# Side-chain changes in a minibinder against an L,D-transpeptidase

The target was an L,D-transpeptidase from Cyanophyceae, possibly a single domain of the protein.

Target sequence: MNFWQVLATTTVITTLSTNLVQGAEMIATQTDETIGIGLKVYQVQLIDDNGQTVDTIRAVSGRAGKQTPSHKAGSQTPLPFGIYQFSMPGSVSHPGGEFGGAWSPIIPTFETGRSGIGLHYDPSAFKNNGQAGTAGCLATPTIEEREIMTQFIRAYKPTQITVRDSSLPNLPNRKPLSLPFTESL

The site consisted mostly of loops, with strands contributing the target's Pro105 and Ile107. A 71-residue minibinder met it with two helices.

Starting binder: SEEEIEQLEKEQLQHAKDHTQAMKDIAEDEKLSPEEKKEEIGDILKEMAKFAKIMMHMRAELLEEMAEEAQ

The predicted pose of the binder on its target:
């Protein structure tokens, strides 16, 4: 039975049009806002089991000067847009160095040449050098946001993170403005 | 758990495969100078070393958890 055969309330039992994400999740939306030496800011919604945003944090990805997402391994560009699954839900490891004491791995659900992607803290986000940013992982720019992210991952055990672009061009470019979008989604 | 360790090993193998291919592609790129090739390959090697450290750290944490569960 097609879910579109159920439009009236009288057919509620027959089919339900459900596209709800089950369980907690994160949504990272790339914006045109920048920090440091040109790292684009992602606004990351932390969404509980009921679909409510319980907090919003910032993140960055890719190195300064390389801020266009790419599928090429080693490109040092931001992770591609798409849906990723946490490979170890609820787990945050504490590596030092450029990962800043947090790491939770995520796996693309789509075909890409990018791998070894995770969520972490970027101690270099505000540094004024050509090495600011990440090799492609999505990272909070502050320790405070690292702690919020860590607590959310451990407590709510999100299973997926969606990385998307809200910076739709208003100007002519190679990307179309937007394809017609079904409002029912 | 052993399932989690298997997942880490799969992620590490895929990462190595992808980044080895990226280095090969750079070495064969006729549009790059020798200096550009050295810099880009060096950056990939640094990424691989960092990822290896993460995998070792996560594996150590999982093994420690498994040892605690056994006692």
């Amino acid at each position: 039975m097609n879910f579109w055969q159920v439009l009236a309330t009288t057919t509620v039992i027959t089919t339900l049009s459900t596209n709800l994400v089950q369980g907690a999740e994160m949504i990272a939306t790339q914006t045109d806002e920048t920090i440091g030496i040109g790292l684009k800011v992602y606004q990351v919604q932390l969404i509980d089991d009921n679909g409510q945003t319980v907090d919003t944090i910032r993140a960055v990805s890719g190195r300064a000067g390389k801020q266009t997402p790419s599928h090429k391994a080693g490109s040092q560009t931001p992770l591609p847009f798409g849906i990723y699954q946490f490979s170890m839900p609820g787990s945050v490891s504490h590596p030092g160095g450029e990962f800043g004491g947090a790491w939770s791995p995520i796996i693309p659900t789509f075909e890409t040449g990018r791998s070894g992607i995770g969520l972490h803290y970027d101690p270099s986000a505000f540094k004024n050098n050509g090495q600011a940013g990440t090799a492609g992982c999505l990272a909070t720019p502050t320790i405070e946001e690292r702690e919020i992210m860590t607590q959310f991952i451990r407590a709510y055990k999100p299973t997926q993170i969606t990385v998307r672009d809200s910076s739709l061009p208003n100007l002519p470019n190679r990307k179309p403005l937007s394809l017609p979008f079904t409002e029912s989604l | 758990s052993e399932e989690e360790i298997e997942q880490l090993e799969k992620e590490q193998l895929q990462h190595a495969k992808d980044h080895t291919q990226a280095m090969k592609d750079i070495a064969e790129d006729e549009k790059l100078s020798p200096e550009e090739k050295k810099e880009e390959i060096g950056d990939i090697l640094k990424e691989m070393a960092k990822f290896a450290k993460i995998m070792m750290h996560m594996r150590a944490e999982l093994l420690e958890e498994m040892a605690e569960e056994a006692q």

All structures and binding outcomes were computed, not measured. Each variant was built on, and compared with, the best design so far, termed the template.

## 1. H57T

The binder's His57, in helix 2, lay against the target's His94 and Pro95 and hydrogen-bonded to the His94 backbone. The H57T variant was predicted to be beneficial and became the template. Thr57 kept only the Pro95 contact, suggesting that a compact side chain mattered more here than the hydrogen bond.

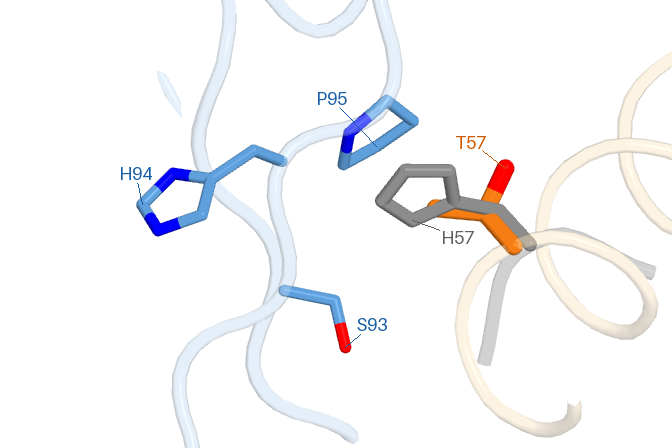
H57T beside the target's Ser93, His94 and Pro95, with the old side chain gray, the new one orange and target residues blue. Only one of the repeated predictions is pictured each time, with dashes for its possible hydrogen bonds; a bond that most other predictions lack is treated as absent in the text.

## 2. E61D

Glu61, in helix 2 of the template, touched the target's Ser93 and hydrogen-bonded to the His94 backbone. In this binder, E61D reduced predicted binding and was dropped. Asp61 only grazed both residues, although the binder's His15 gained contact with the target's Gly116. One methylene shorter, aspartate probably could not reach the backbone.

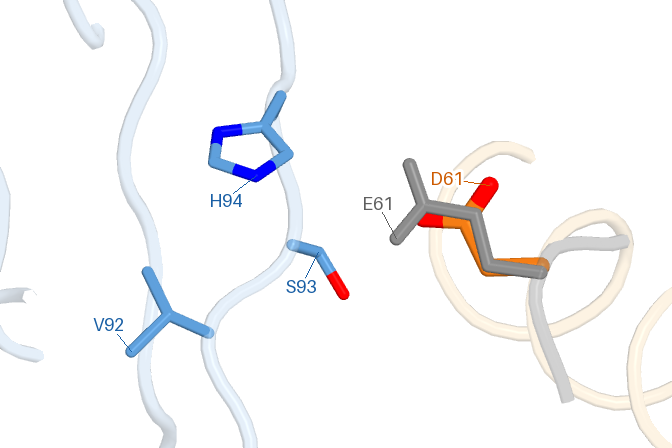
E61D with the target's Val92, Ser93 and His94.

## 3. A22K

Ala22, in binder helix 1, lightly touched the target's Ala73. Carrying A22K, the binder was expected to attach much less firmly. No reliable pose emerged, perhaps because lysine was too long to fit beside this loop.

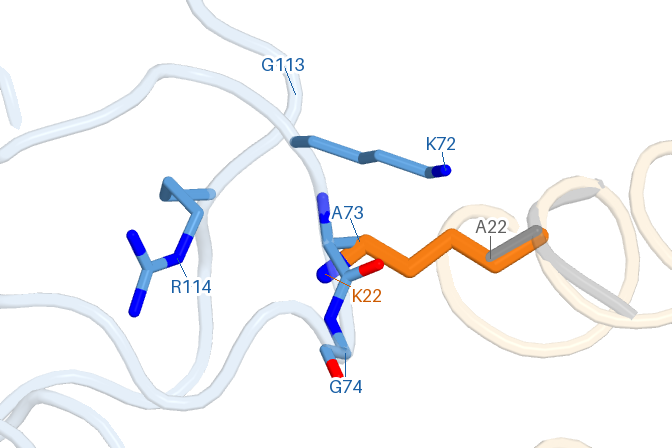
A22K, overlaid on the template's pose, near the target's Lys72, Ala73 and Arg114.

## 4. I54R

The binder's Ile54, in helix 2, rested on the target's Phe99 and Trp103. Predicted affinity with I54R declined steeply from the template. The complex could not be modelled with confidence; a long, charged side chain likely suited this aromatic patch poorly.

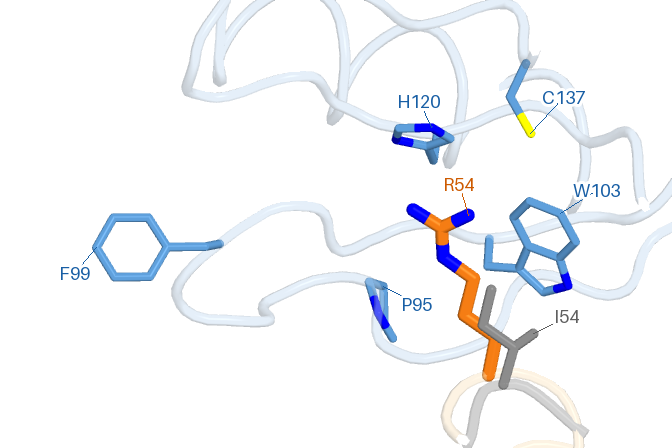
I54R with the target's Pro95, Phe99 and Trp103.

## 5. Q7P and E61L

Gln7, in binder helix 1, contacted the target's Ser87 and Met88, while Glu61 engaged Ser93 and His94. The variant with Q7P and E61L was a far weaker predicted binder than the template. Its placement was uncertain. Proline could have disturbed the helix, and leucine's side chain cannot hydrogen-bond, but the two effects were not separated.

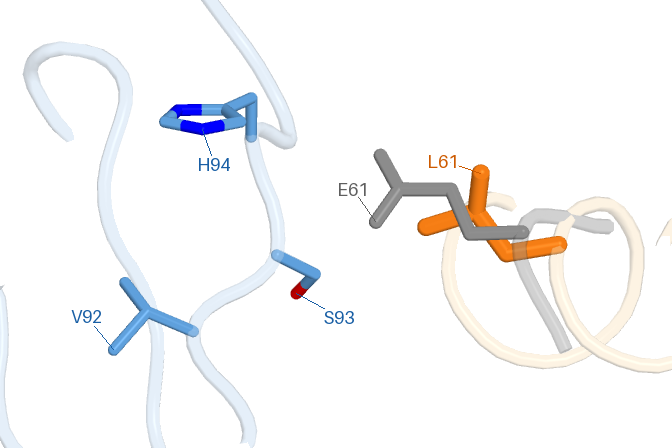
E61L with the target's Val92, Ser93 and His94.

## 6. E61A

E61A alone removed the binder carboxylate that reached the target's His94 backbone. With this change, the binder ended up with much worse predicted binding. No dependable pose remained. Together with E61D, this suggested that position 61 needed both length and a hydrogen-bond acceptor.

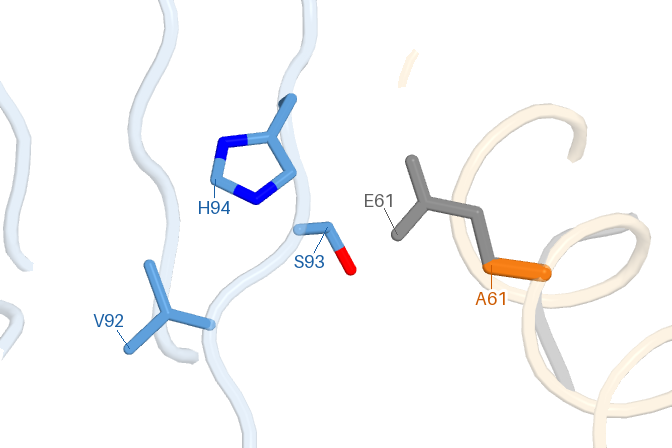
E61A, overlaid on the template's pose, near the target's Val92, Ser93 and His94.

## 7. I54V

I54V trimmed a carbon from the binder residue lying on the target's Phe99 and Trp103. The change was computed to be beneficial and was carried forward. Val54 kept both contacts and added Pro95. The binder's Phe51, Glu47 and His15 also gained contacts with the target's Trp103, Arg63 (a salt bridge) and Gly116, respectively. The smaller hydrophobic group may have let the helix settle closer.

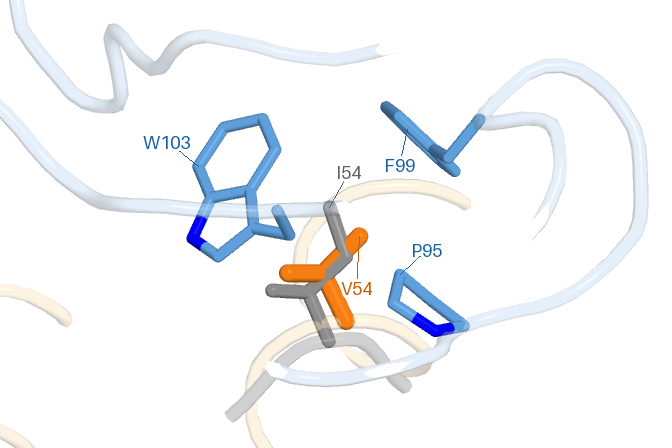
I54V with the target's Pro95, Phe99 and Trp103.

## 8. L8K and V54I

The binder's Leu8, in helix 1, leaned on the target's Met88, and Val54 on Pro95, Phe99 and Trp103. Together, L8K and V54I sharply reduced predicted binding. The pose became unreliable. Because Ile54 had been tolerated earlier, the likelier cause was lysine's charge at the hydrophobic Met88 contact.

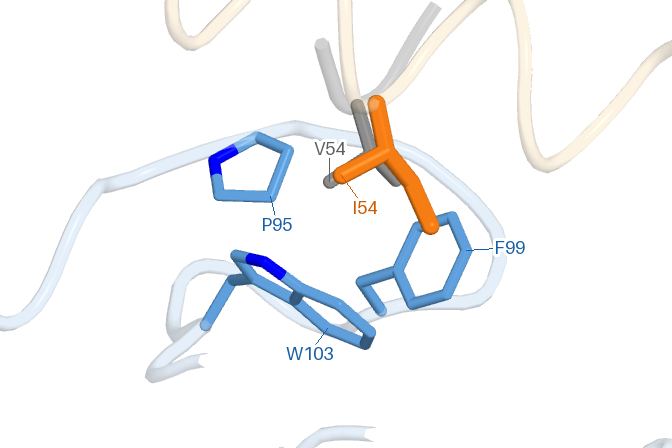
V54I with the target's Pro95, Phe99 and Trp103.

## 9. E28Q

Glu28, in binder helix 1, had no persistent contact with the target. Carrying E28Q, the binder was expected to attach about as firmly as before, and the template stood. Gln28 also stayed clear of the target, so the charge here probably mattered little.

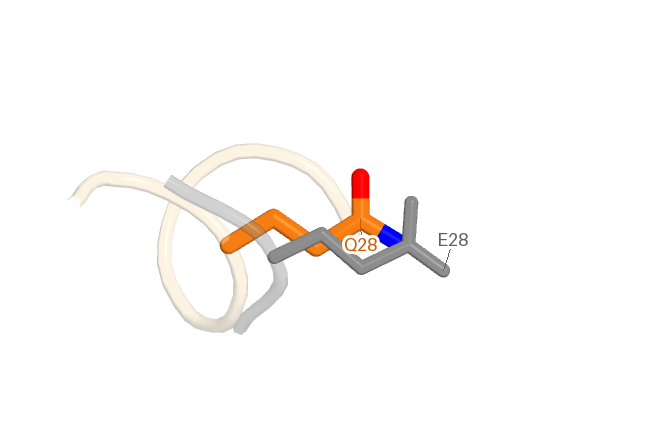
E28Q, with no target residue close enough to be drawn.

## 10. T57F

The binder's Thr57 sat against the target's Pro95. Predicted affinity with T57F fell far below the template's. No trustworthy pose was obtained. Threonine, histidine and phenylalanine fared progressively worse, consistent with limited room beside this loop.

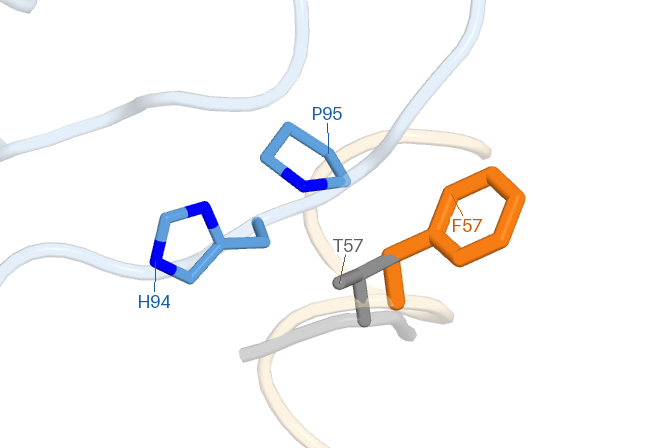
T57F with the target's His94 and Pro95.

## 11. Q7M

The binder's Gln7 spanned the target's Ser87 and Met88. The Q7M variant was a weaker predicted binder than the template and was discarded. Met7 retained Ser87 but lost Met88; a polar amide may have suited this position better.

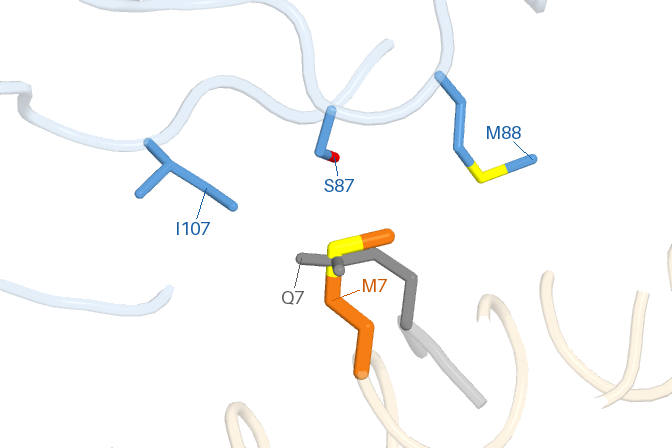
Q7M with the target's Ser87, Met88 and Ile107.

## 12. L8I and E47Q

The binder's Leu8 contacted the target's Met88. Glu47, in helix 2, touched the target's Ala135 and formed a salt bridge with Arg63, but lay near the like-charged Glu98. With L8I and E47Q, the binder ended up binding better in the prediction, and both changes entered the template.

Ile8 kept the Met88 contact. Gln47 lost the salt bridge but hydrogen-bonded to the Gly74 backbone and packed against Gly74, Gln76 and Ala135. The binder's Met55 also reached the target's Trp103. A neutral amide may have relieved repulsion from Glu98, although neither change was tested alone.

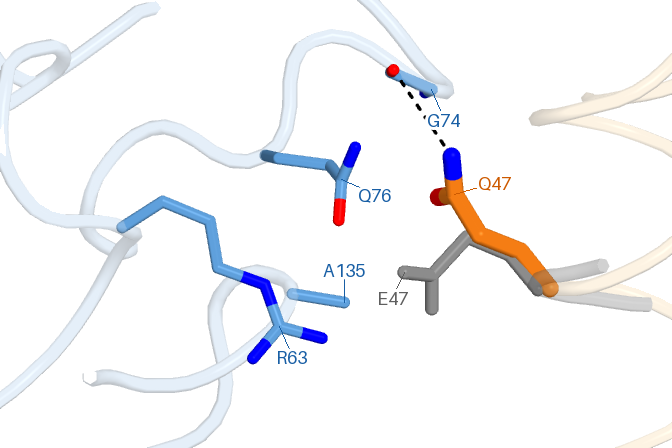
E47Q with the target's Arg63, Gly74, Gln76 and Ala135.

## 13. E11A and Q14E

In binder helix 1, Glu11 hydrogen-bonded to the target's Ser87 and touched Ile107, while Gln14 brushed Ser115. The variant combining E11A and Q14E was predicted to be strongly detrimental. It had no convincing pose. Loss of the Ser87 hydrogen bond was a plausible cause, but the new charge at position 14 could also have contributed.

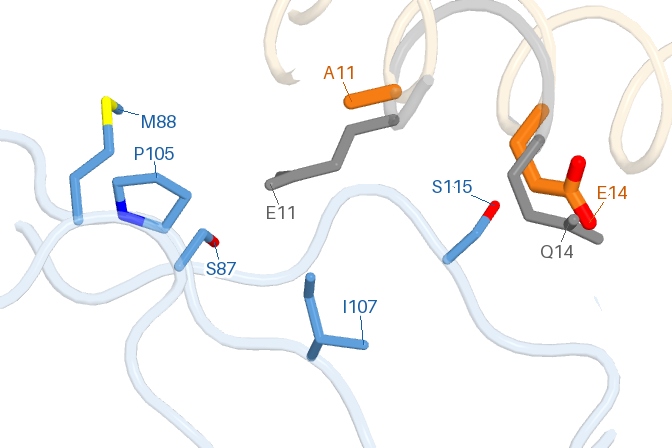
E11A and Q14E with the target's Ser87, Ile107 and Ser115.

## 14. Q47Y

The binder's Gln47 hydrogen-bonded to the target's Gly74 backbone and contacted Gln76 and Ala135. In this binder, Q47Y greatly reduced predicted binding. Tyr47 kept only Ala135, its rigid ring presumably unable to follow the loop as glutamine had.

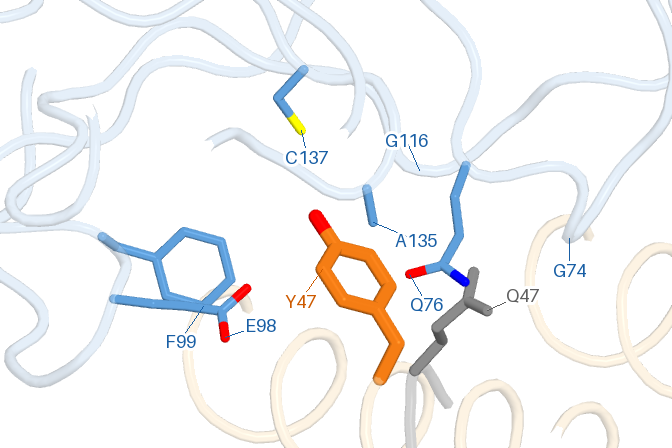
Q47Y with the target's Gly74, Gln76 and Ala135.

## 15. I44P

Ile44, in binder helix 2, packed against the target's Gly74. Carrying I44P, the binder was expected to attach far less firmly. Pro44 scarcely reached Gly74, and Gln47 lost its hydrogen bond and its contacts with Gly74 and Gln76. Proline likely distorted the helix, displacing the next turn.

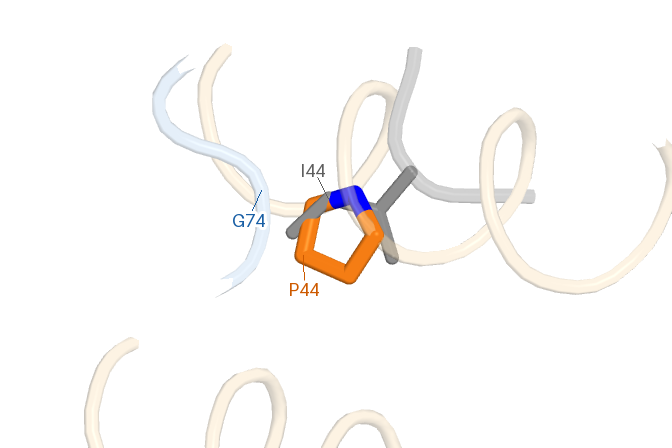
I44P with the target's Gly74.

## Final design and target preferences

The best design was variant 12, carrying L8I, E47Q, I54V and H57T. Its interface was confidently modelled, and its predicted binding far exceeded that of the starting binder.

Final binder: SEEEIEQIEKEQLQHAKDHTQAMKDIAEDEKLSPEEKKEEIGDILKQMAKFAKVMMTMRAELLEEMAEEAQ

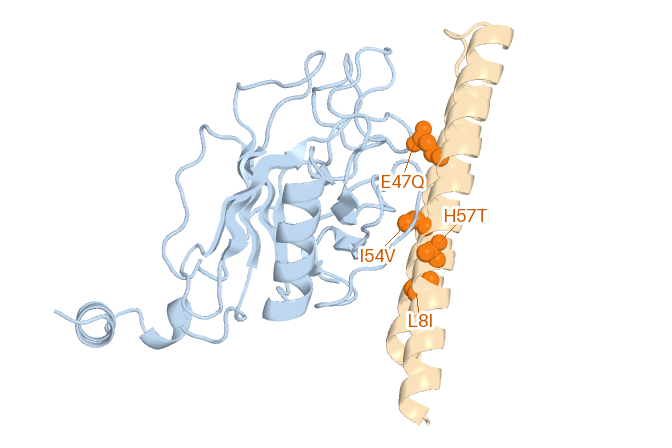
The final complex, with the target pale blue, the binder pale orange and side chains differing from the start as orange spheres.

The predictions favored a hydrophobic center, with the binder's Phe51, Val54, Met55 and Met58 on the target's Trp103, and a compact residue at position 54. They also favored small side chains at binder positions 22 and 57, and aliphatic ones at 8 and 44, facing the target's Met88 and Gly74.

Around this center, the preferred design placed long polar side chains: Gln7 and Glu11 at the target's Ser87, Gln47 at the Gly74 backbone and Glu61 at the His94 backbone. The predictions argued against shortening Glu61, long positive side chains at 8, 22 or 54, large aromatic rings at 47 or 57, and proline within the contacting helices.